Designing a minibinder against a PadR family regulator

A tyrosine stands out from a helix of our target, a PadR family transcriptional regulator from Actinoplanes rishiriensis, with hydrophobic and charged side chains around it. What should a binder offer such a surface?

The target sequence: MQRVDTTQLLKGVLDLAVLAVLRDEDGYGYDILRRLRAAGLDDVGDASVYGTLRRLFNAGFLNTYVVPSDEGPHRKYYALNAAGRAELQRSGKIWQGFASIMEDLLRDRGAA

The starting design, a helical minibinder of 79 residues: MKTKKEKINERYRKLQFEFGLAYDFYQYAKGKKRKEKLKKEMKKFLKKFEKLFKFAGNLATKEMKKFYEKVKYIIKEID

Predicted complex (target, then binder):
């Protein structure tokens, strides 16, 4: 398994990635981490998701609730509120513009 | 301008979130170093709850006190 260091790229976009995961479905901390890795962000650690959830809560983008669990402690779920959904749209648009610019700059004219 | 009651409620909600976040990640963290770091964070938030209740006095609600007892129980259990 080949590890690619995407740490510097992630610093700019992890908030957006977590918002996108939570738009699709509410989740608890470890669940969010798994979904990020399943999407291909293999370098994301639990400390990064921890810090991101803290930032998003402090910015007013999250609600939380507790779900009973028969097999262990009750799980704390994170969900986007209306402000969080608006922020995802705003930041998503900015990212899509940036990604388009980068794809154009990086295009190999001979390959495509 | 915030009232004393509003300051207490705001500090409580932040502490409740911070403790819950640390505990959420503690429960499935891998490795002794990471678990110890998260436990240290949880104990820090316990001390901040104690300071909040000293500041709040009789303005602390039943909900806040119930959550604080839960925090103490959780920390005792993982120690």

Every structure and every effect on binding here comes from a computer model, and none is measured.

At the start, the binder's first helix lays Phe17, Leu21 and Phe25 across a patch that includes target Tyr50, Leu53, Phe57 and Tyr78, while its second helix contributes Arg34 and Leu38. All mutations are in the binder, and each step is built on and compared with the best design so far.

1. What happens if two arginines give way, through p.Arg13Glu and p.Arg34Leu? The variant ranks lower than the start. Position 13, on the first helix, only grazes target Phe57 with either side chain. Leu34 still rests against target Asp46 and Ala47 but cannot keep the arginine's salt bridge to Asp46. That loss may outweigh the new hydrogen bonds from binder Lys30 and Glu41 to target Asp46 and Tyr50, respectively.

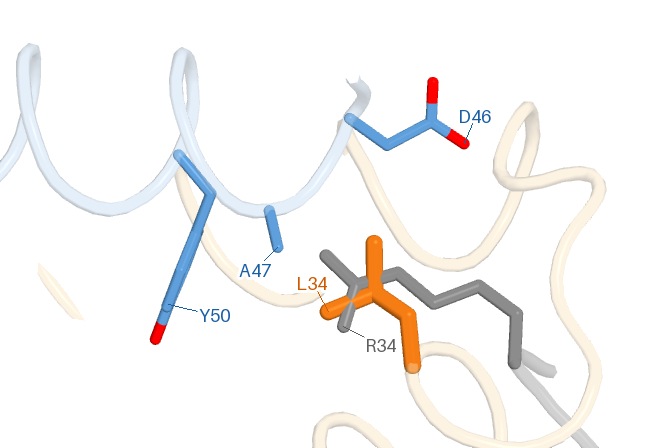
The p.Arg34Leu mutation, with the old side chain gray, the new one orange, and target Asp46, Ala47 and Tyr50 blue. These views use one predicted model apiece and draw its polar contacts as dashes; a bond that most other predictions lack is treated as absent in the text.

2. And if p.Arg34Leu is paired with the neutral p.Arg13Ala? This too is a poorer predicted binder. Ala13 brushes target Phe57, and the salt bridge to target Asp46 again disappears, although binder Lys14 and Glu41 gain hydrogen bonds to target Asn58 and Tyr50. The shared leucine is a natural suspect, but both steps also remove Arg13, so we cannot separate the causes.

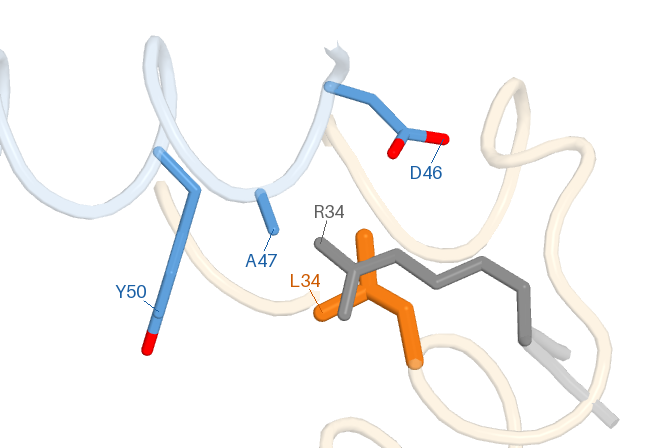
The p.Arg34Leu mutation beside target Asp46, Ala47 and Tyr50.

3. How do two methionines on the first helix fare, p.Gln16Met and p.Leu21Met? They are expected to reduce affinity. Position 16 stays at the fringe, near target Lys76, and Met21 meets target Tyr50, Leu53, Arg54 and Tyr78 just as leucine does. The contacts do not explain the result, though branched leucine may fill this space better than a more flexible chain.

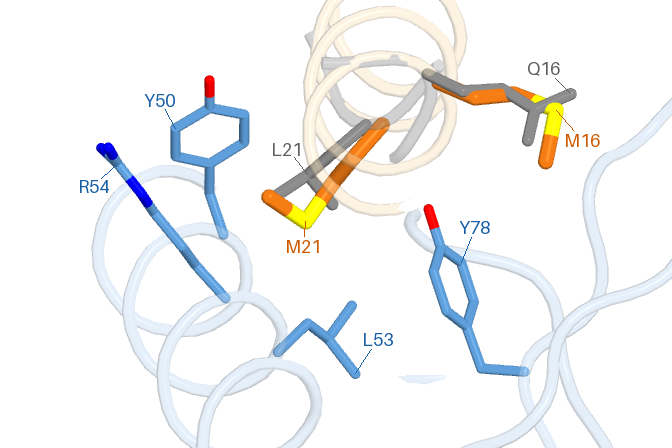
The p.Leu21Met and p.Gln16Met mutations with target Tyr50, Leu53, Arg54 and Tyr78.

4. What about p.Tyr28His together with p.Arg34Phe? The pair ranks higher and is carried forward in the best design so far. On the first helix, the smaller His28 keeps contact with target Tyr30 and lets go of the target's own Tyr28. Phe34 gives up the salt bridge, stays against target Asp46 and Ala47, and also reaches target Tyr50, which Leu34 does not. Packing between aromatic rings plausibly repays the lost charge pair, although His28 may share the credit.

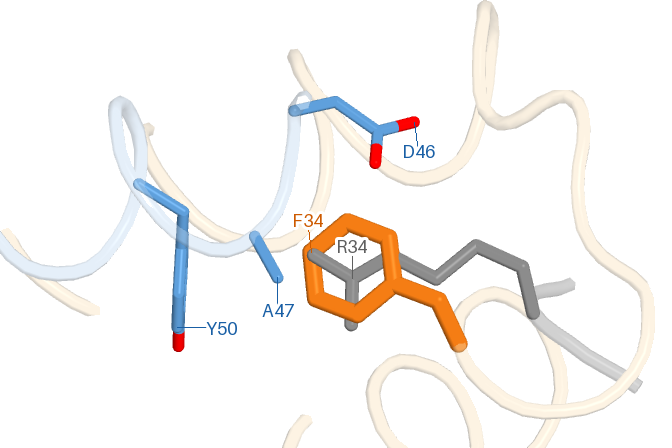
The p.Arg34Phe mutation among target Asp46, Ala47 and Tyr50.

5. Where do p.Lys30Arg and p.Leu38Glu take us? By the model, this variant is far less likely to bind. It cannot be placed reliably on the target, so we have only the old contacts to reason from. Binder Lys30, in a loop, skims target Tyr30 and Asp46, whereas Leu38 lies against target Tyr50. Putting a charge into that hydrophobic contact seems more disruptive than exchanging one basic residue for another.

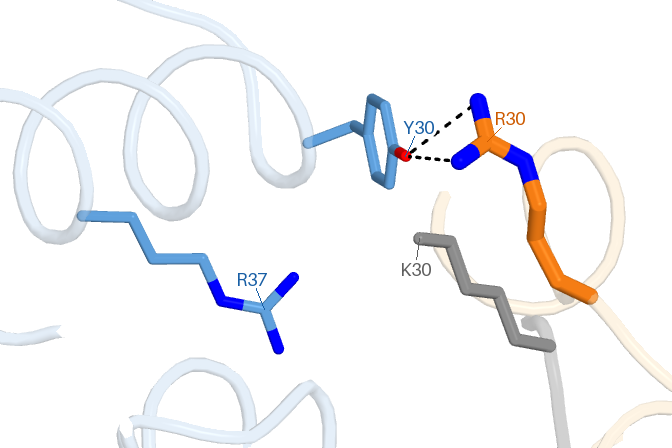
The p.Lys30Arg mutation with target Tyr30 and Arg37.

6. What follows from shortening two side chains, with p.Glu18Asp and p.Phe34Ser? The change is predicted to destabilize the complex greatly. On the first helix, Asp18 makes a salt bridge with target Arg54, which Glu18 only approaches, and binder Asp24 gains a hydrogen bond to the backbone of target Tyr30. But Ser34 retains just a glancing contact with target Asp46, while binder Phe25 loses target Leu53 and binder Leu38 loses target Tyr50. The polar gains apparently cannot replace so much packing.

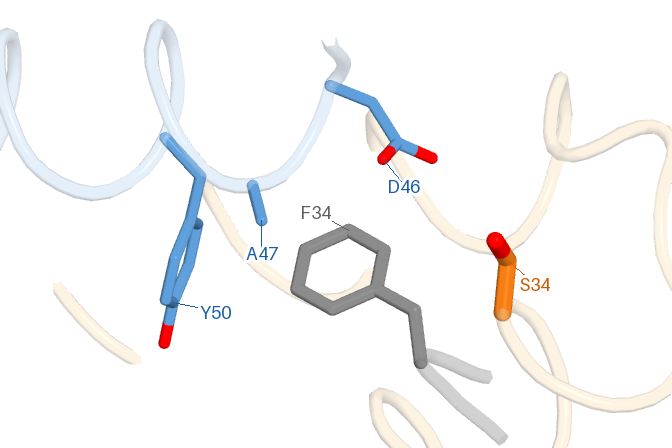
The p.Phe34Ser mutation near target Asp46, Ala47 and Tyr50.

7. How does the model judge p.Arg13Lys with p.Phe17Ile? The design ranks lower. Lys13 drifts free of target Phe57. Ile17 keeps target Phe57 and Thr64 but trades Tyr78 for Lys76, and binder Asp24 again bonds to the backbone of target Tyr30. Isoleucine is hydrophobic, yet it may lack the reach of a ring that spans the target's Phe57 and Tyr78.

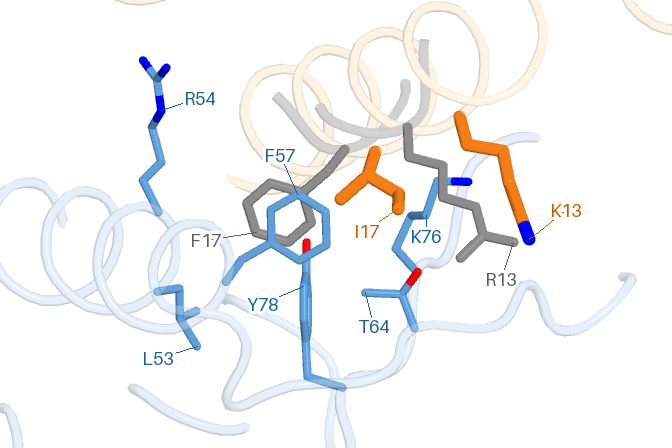
The p.Phe17Ile and p.Arg13Lys mutations with target residues including Phe57, Thr64, Lys76 and Tyr78.

8. What if we try a different ring, p.Phe17His, along with p.Lys30Arg? We get a much poorer predicted binder. His17 contacts target Phe57 and Tyr78, even hydrogen bonding to the latter, but loses Thr64. Arg30 only skims target Asp46. Elsewhere, binder Tyr23 meets target Pro73, and the bond from binder Asp24 to target Tyr30 recurs. A polar ring may suit this largely nonpolar patch badly, but Arg30 also features in step 5 and cannot be cleared.

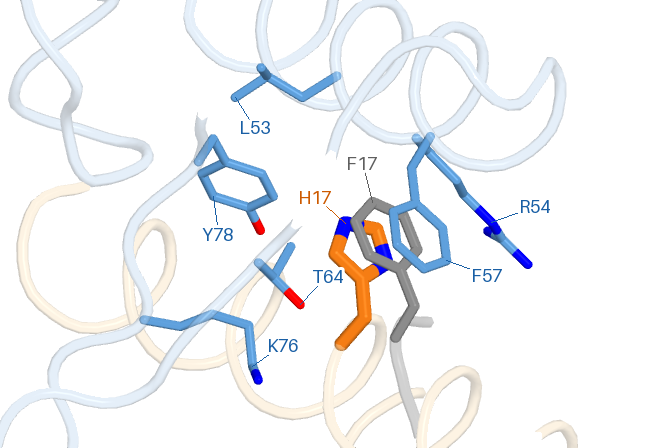
The p.Phe17His mutation with target residues including Phe57, Thr64 and Tyr78.

9. What do you expect from p.Glu18Gln and p.Phe34Ile? Together they are expected to reduce affinity sharply, and the model finds no dependable arrangement for the complex. Gln18 removes a negative charge near target Arg54, and Ile34 removes the ring that lies against target Asp46, Ala47 and Tyr50. The result fits a preference for an aromatic residue at position 34, though position 18 changes here as it does in step 6.

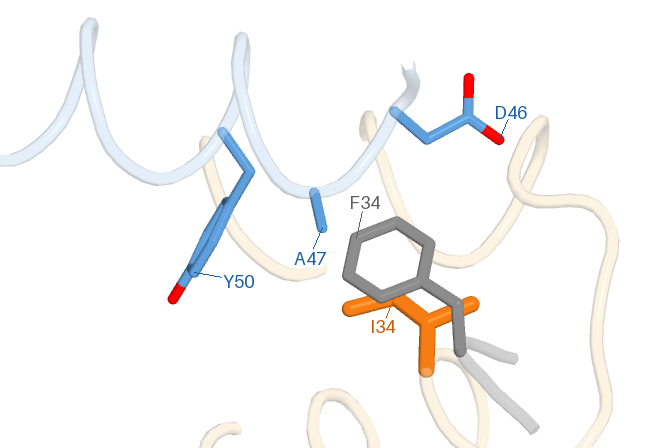
The p.Phe34Ile mutation alongside target Asp46, Ala47 and Tyr50.

10. How does the first helix take p.Phe17Met and p.Gly20Tyr? Binding becomes less likely, by the model. Tyr20 leans on target Lys76, which glycine hardly reaches. Met17 holds target Phe57 and Thr64 but loses Tyr78, and binder Gln27 parts from target Pro73. Each replacement for Phe17 has dropped part of its footprint, which suggests that phenylalanine's shape matters.

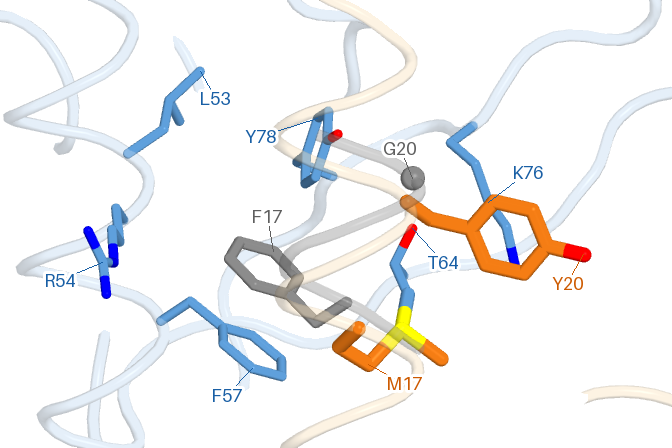
The p.Phe17Met and p.Gly20Tyr mutations with target residues including Phe57, Thr64, Lys76 and Tyr78.

11. At the edge of the same helix, what comes of p.Tyr23Leu and p.Gln27Asn? They are predicted to destabilize the complex. Position 23 has no lasting contact with the target before or after. Asparagine is one carbon shorter than glutamine, and Asn27 no longer reaches target Pro73, a loss that could account for the decline.

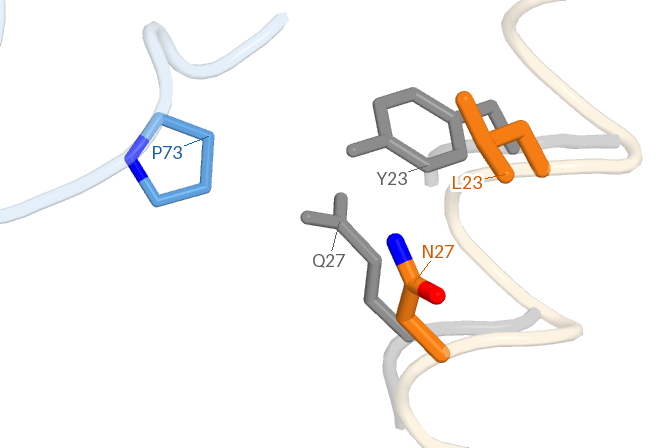
The p.Gln27Asn and p.Tyr23Leu mutations with target Pro73.

12. What is the effect of p.Leu21Glu with p.Phe34Met? The variant ranks far lower, and its placement on the target is too uncertain to give contacts. Binder Leu21 sits among target Tyr50, Leu53, Arg54 and Tyr78, where a carboxylate would probably pay dearly for shedding water, even with an arginine nearby. Met34 also removes the ring beside target Tyr50, so either mutation could be responsible.

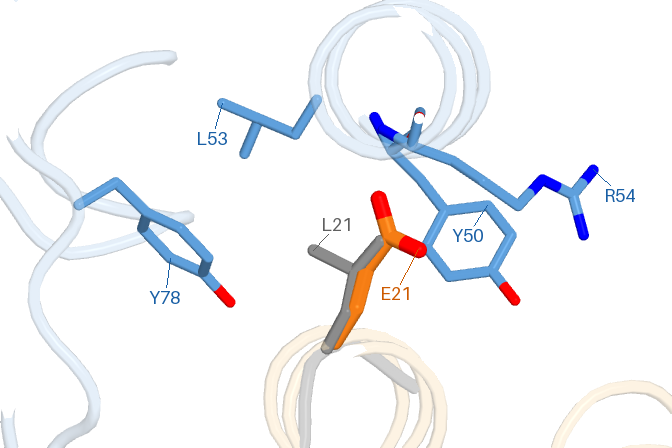
The p.Leu21Glu mutation, overlaid on the earlier design's pose, with target Tyr50, Leu53, Arg54 and Tyr78.

13. What if we add positive charge, through p.Gln16Arg and p.Phe25Lys? This is a far poorer predicted binder, with no trustworthy bound structure. Binder Gln16 is peripheral, near target Lys76, but Phe25 covers target Gly29, Asp46, Val49, Tyr50 and Leu53. A lysine could in principle pair with that aspartate, yet it probably cannot stand in for a broad nonpolar ring.

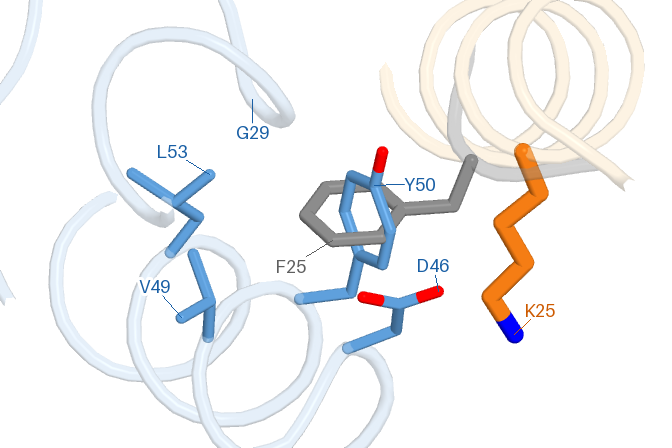
The p.Phe25Lys mutation with target Gly29, Asp46, Val49, Tyr50 and Leu53.

14. And exchanges among aromatics, p.Tyr23Phe and p.Phe25Trp? These are expected to reduce affinity. Position 23 remains away from the target. Trp25 keeps the phenylalanine's neighbors and adds target Tyr30, while binder Glu41 settles against target Tyr50. The contacts offer no explanation here, though the larger ring may fit with some strain.

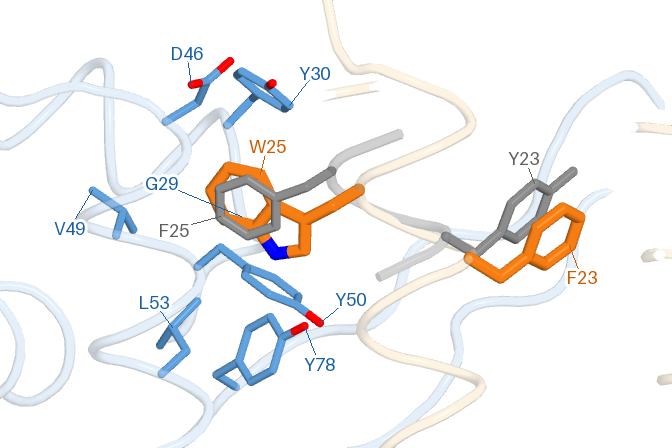
The p.Phe25Trp and p.Tyr23Phe mutations with target residues including Tyr30, Val49, Tyr50 and Leu53.

15. On the second helix, how do p.Lys37Phe and p.Phe53Met fare? They are predicted to stabilize the complex, and both join the best design so far. Lys37 has no regular partner on the target, whereas Phe37 lies against target Tyr50. Binder Phe45 also comes to rest on target Arg54. Added packing around the tyrosine is the likeliest reason, although position 53, which stays out of the interface, could act through the binder's fold.

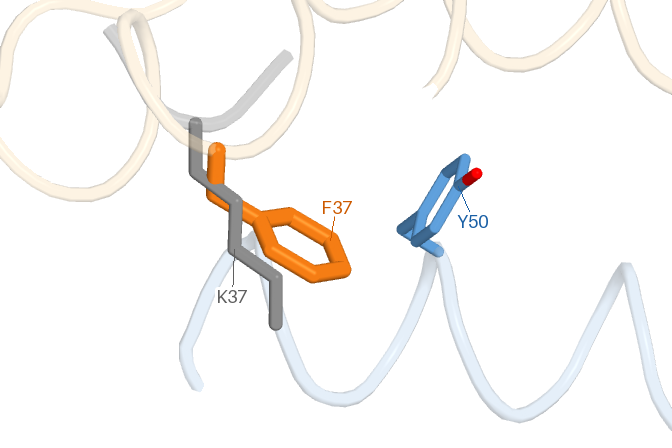
The p.Lys37Phe mutation next to target Tyr50.

16. What do p.Gly20Asp and p.Tyr73Lys bring? Predicted binding is essentially unchanged, so neither mutation is kept. Glycine at position 20 only brushes target Lys76 and Tyr78, while Asp20 presses against Lys76 and forms a salt bridge with it. Binder position 73, on the third helix, stays clear of the target. A charge pair at the rim may gain little over the same charges surrounded by water.

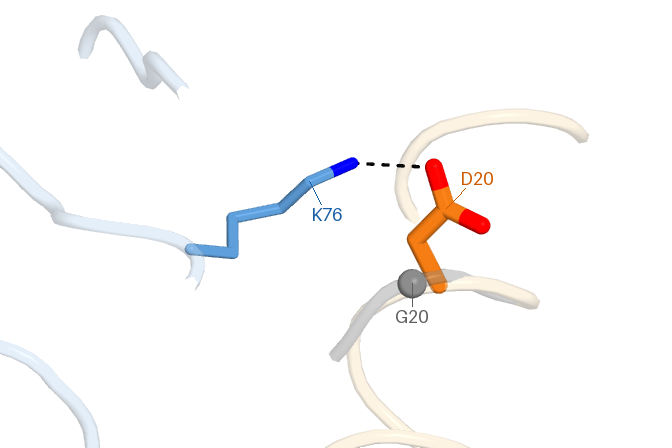
The p.Gly20Asp mutation beside target Lys76.

The best design overall comes from step 15. It ranks higher than the start, has a confidently predicted interface, and carries p.Tyr28His, p.Arg34Phe, p.Lys37Phe and p.Phe53Met.

Its sequence: MKTKKEKINERYRKLQFEFGLAYDFYQHAKGKKFKEFLKKEMKKFLKKFEKLMKFAGNLATKEMKKFYEKVKYIIKEID

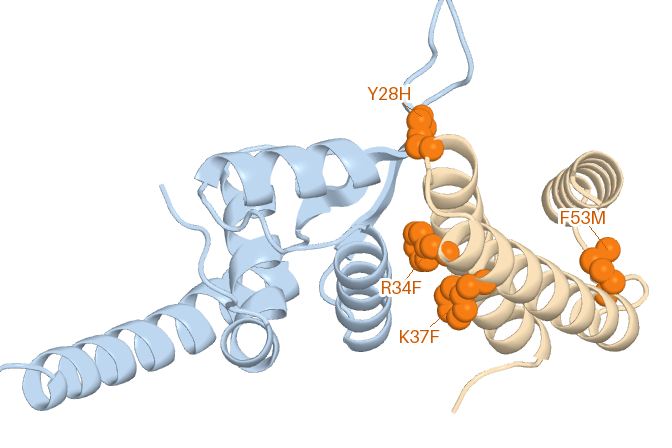
The whole final complex, with the target pale blue, the binder pale orange, and side chains that differ from the start as orange spheres.

So what does this target want from a binder? The predictions favor a hydrophobic stripe on the first helix: Phe17 against target Phe57 and Tyr78, Leu21 against target Tyr50 and Leu53, and Phe25 over target Gly29, Val49 and Leu53. They also favor surrounding target Tyr50 from the second helix, with rings at binder positions 34 and 37 and leucine at 38. Polar contacts border this core in the final model, where binder Glu18 and Glu41 pair with target Arg54, binder Lys14 bonds to target Asn58, and binder Asp24 bonds to the backbone of target Gly29.

Because the mutations come in pairs, each preference is an inference. With that caution, the predictions argue against charges at binder positions 21, 25 and 38, against replacing Phe17 or Phe34, and against enlarging Phe25 or shortening Gln27. They favor well-fitted nonpolar packing, especially around target Tyr50, over an extra salt bridge at the rim.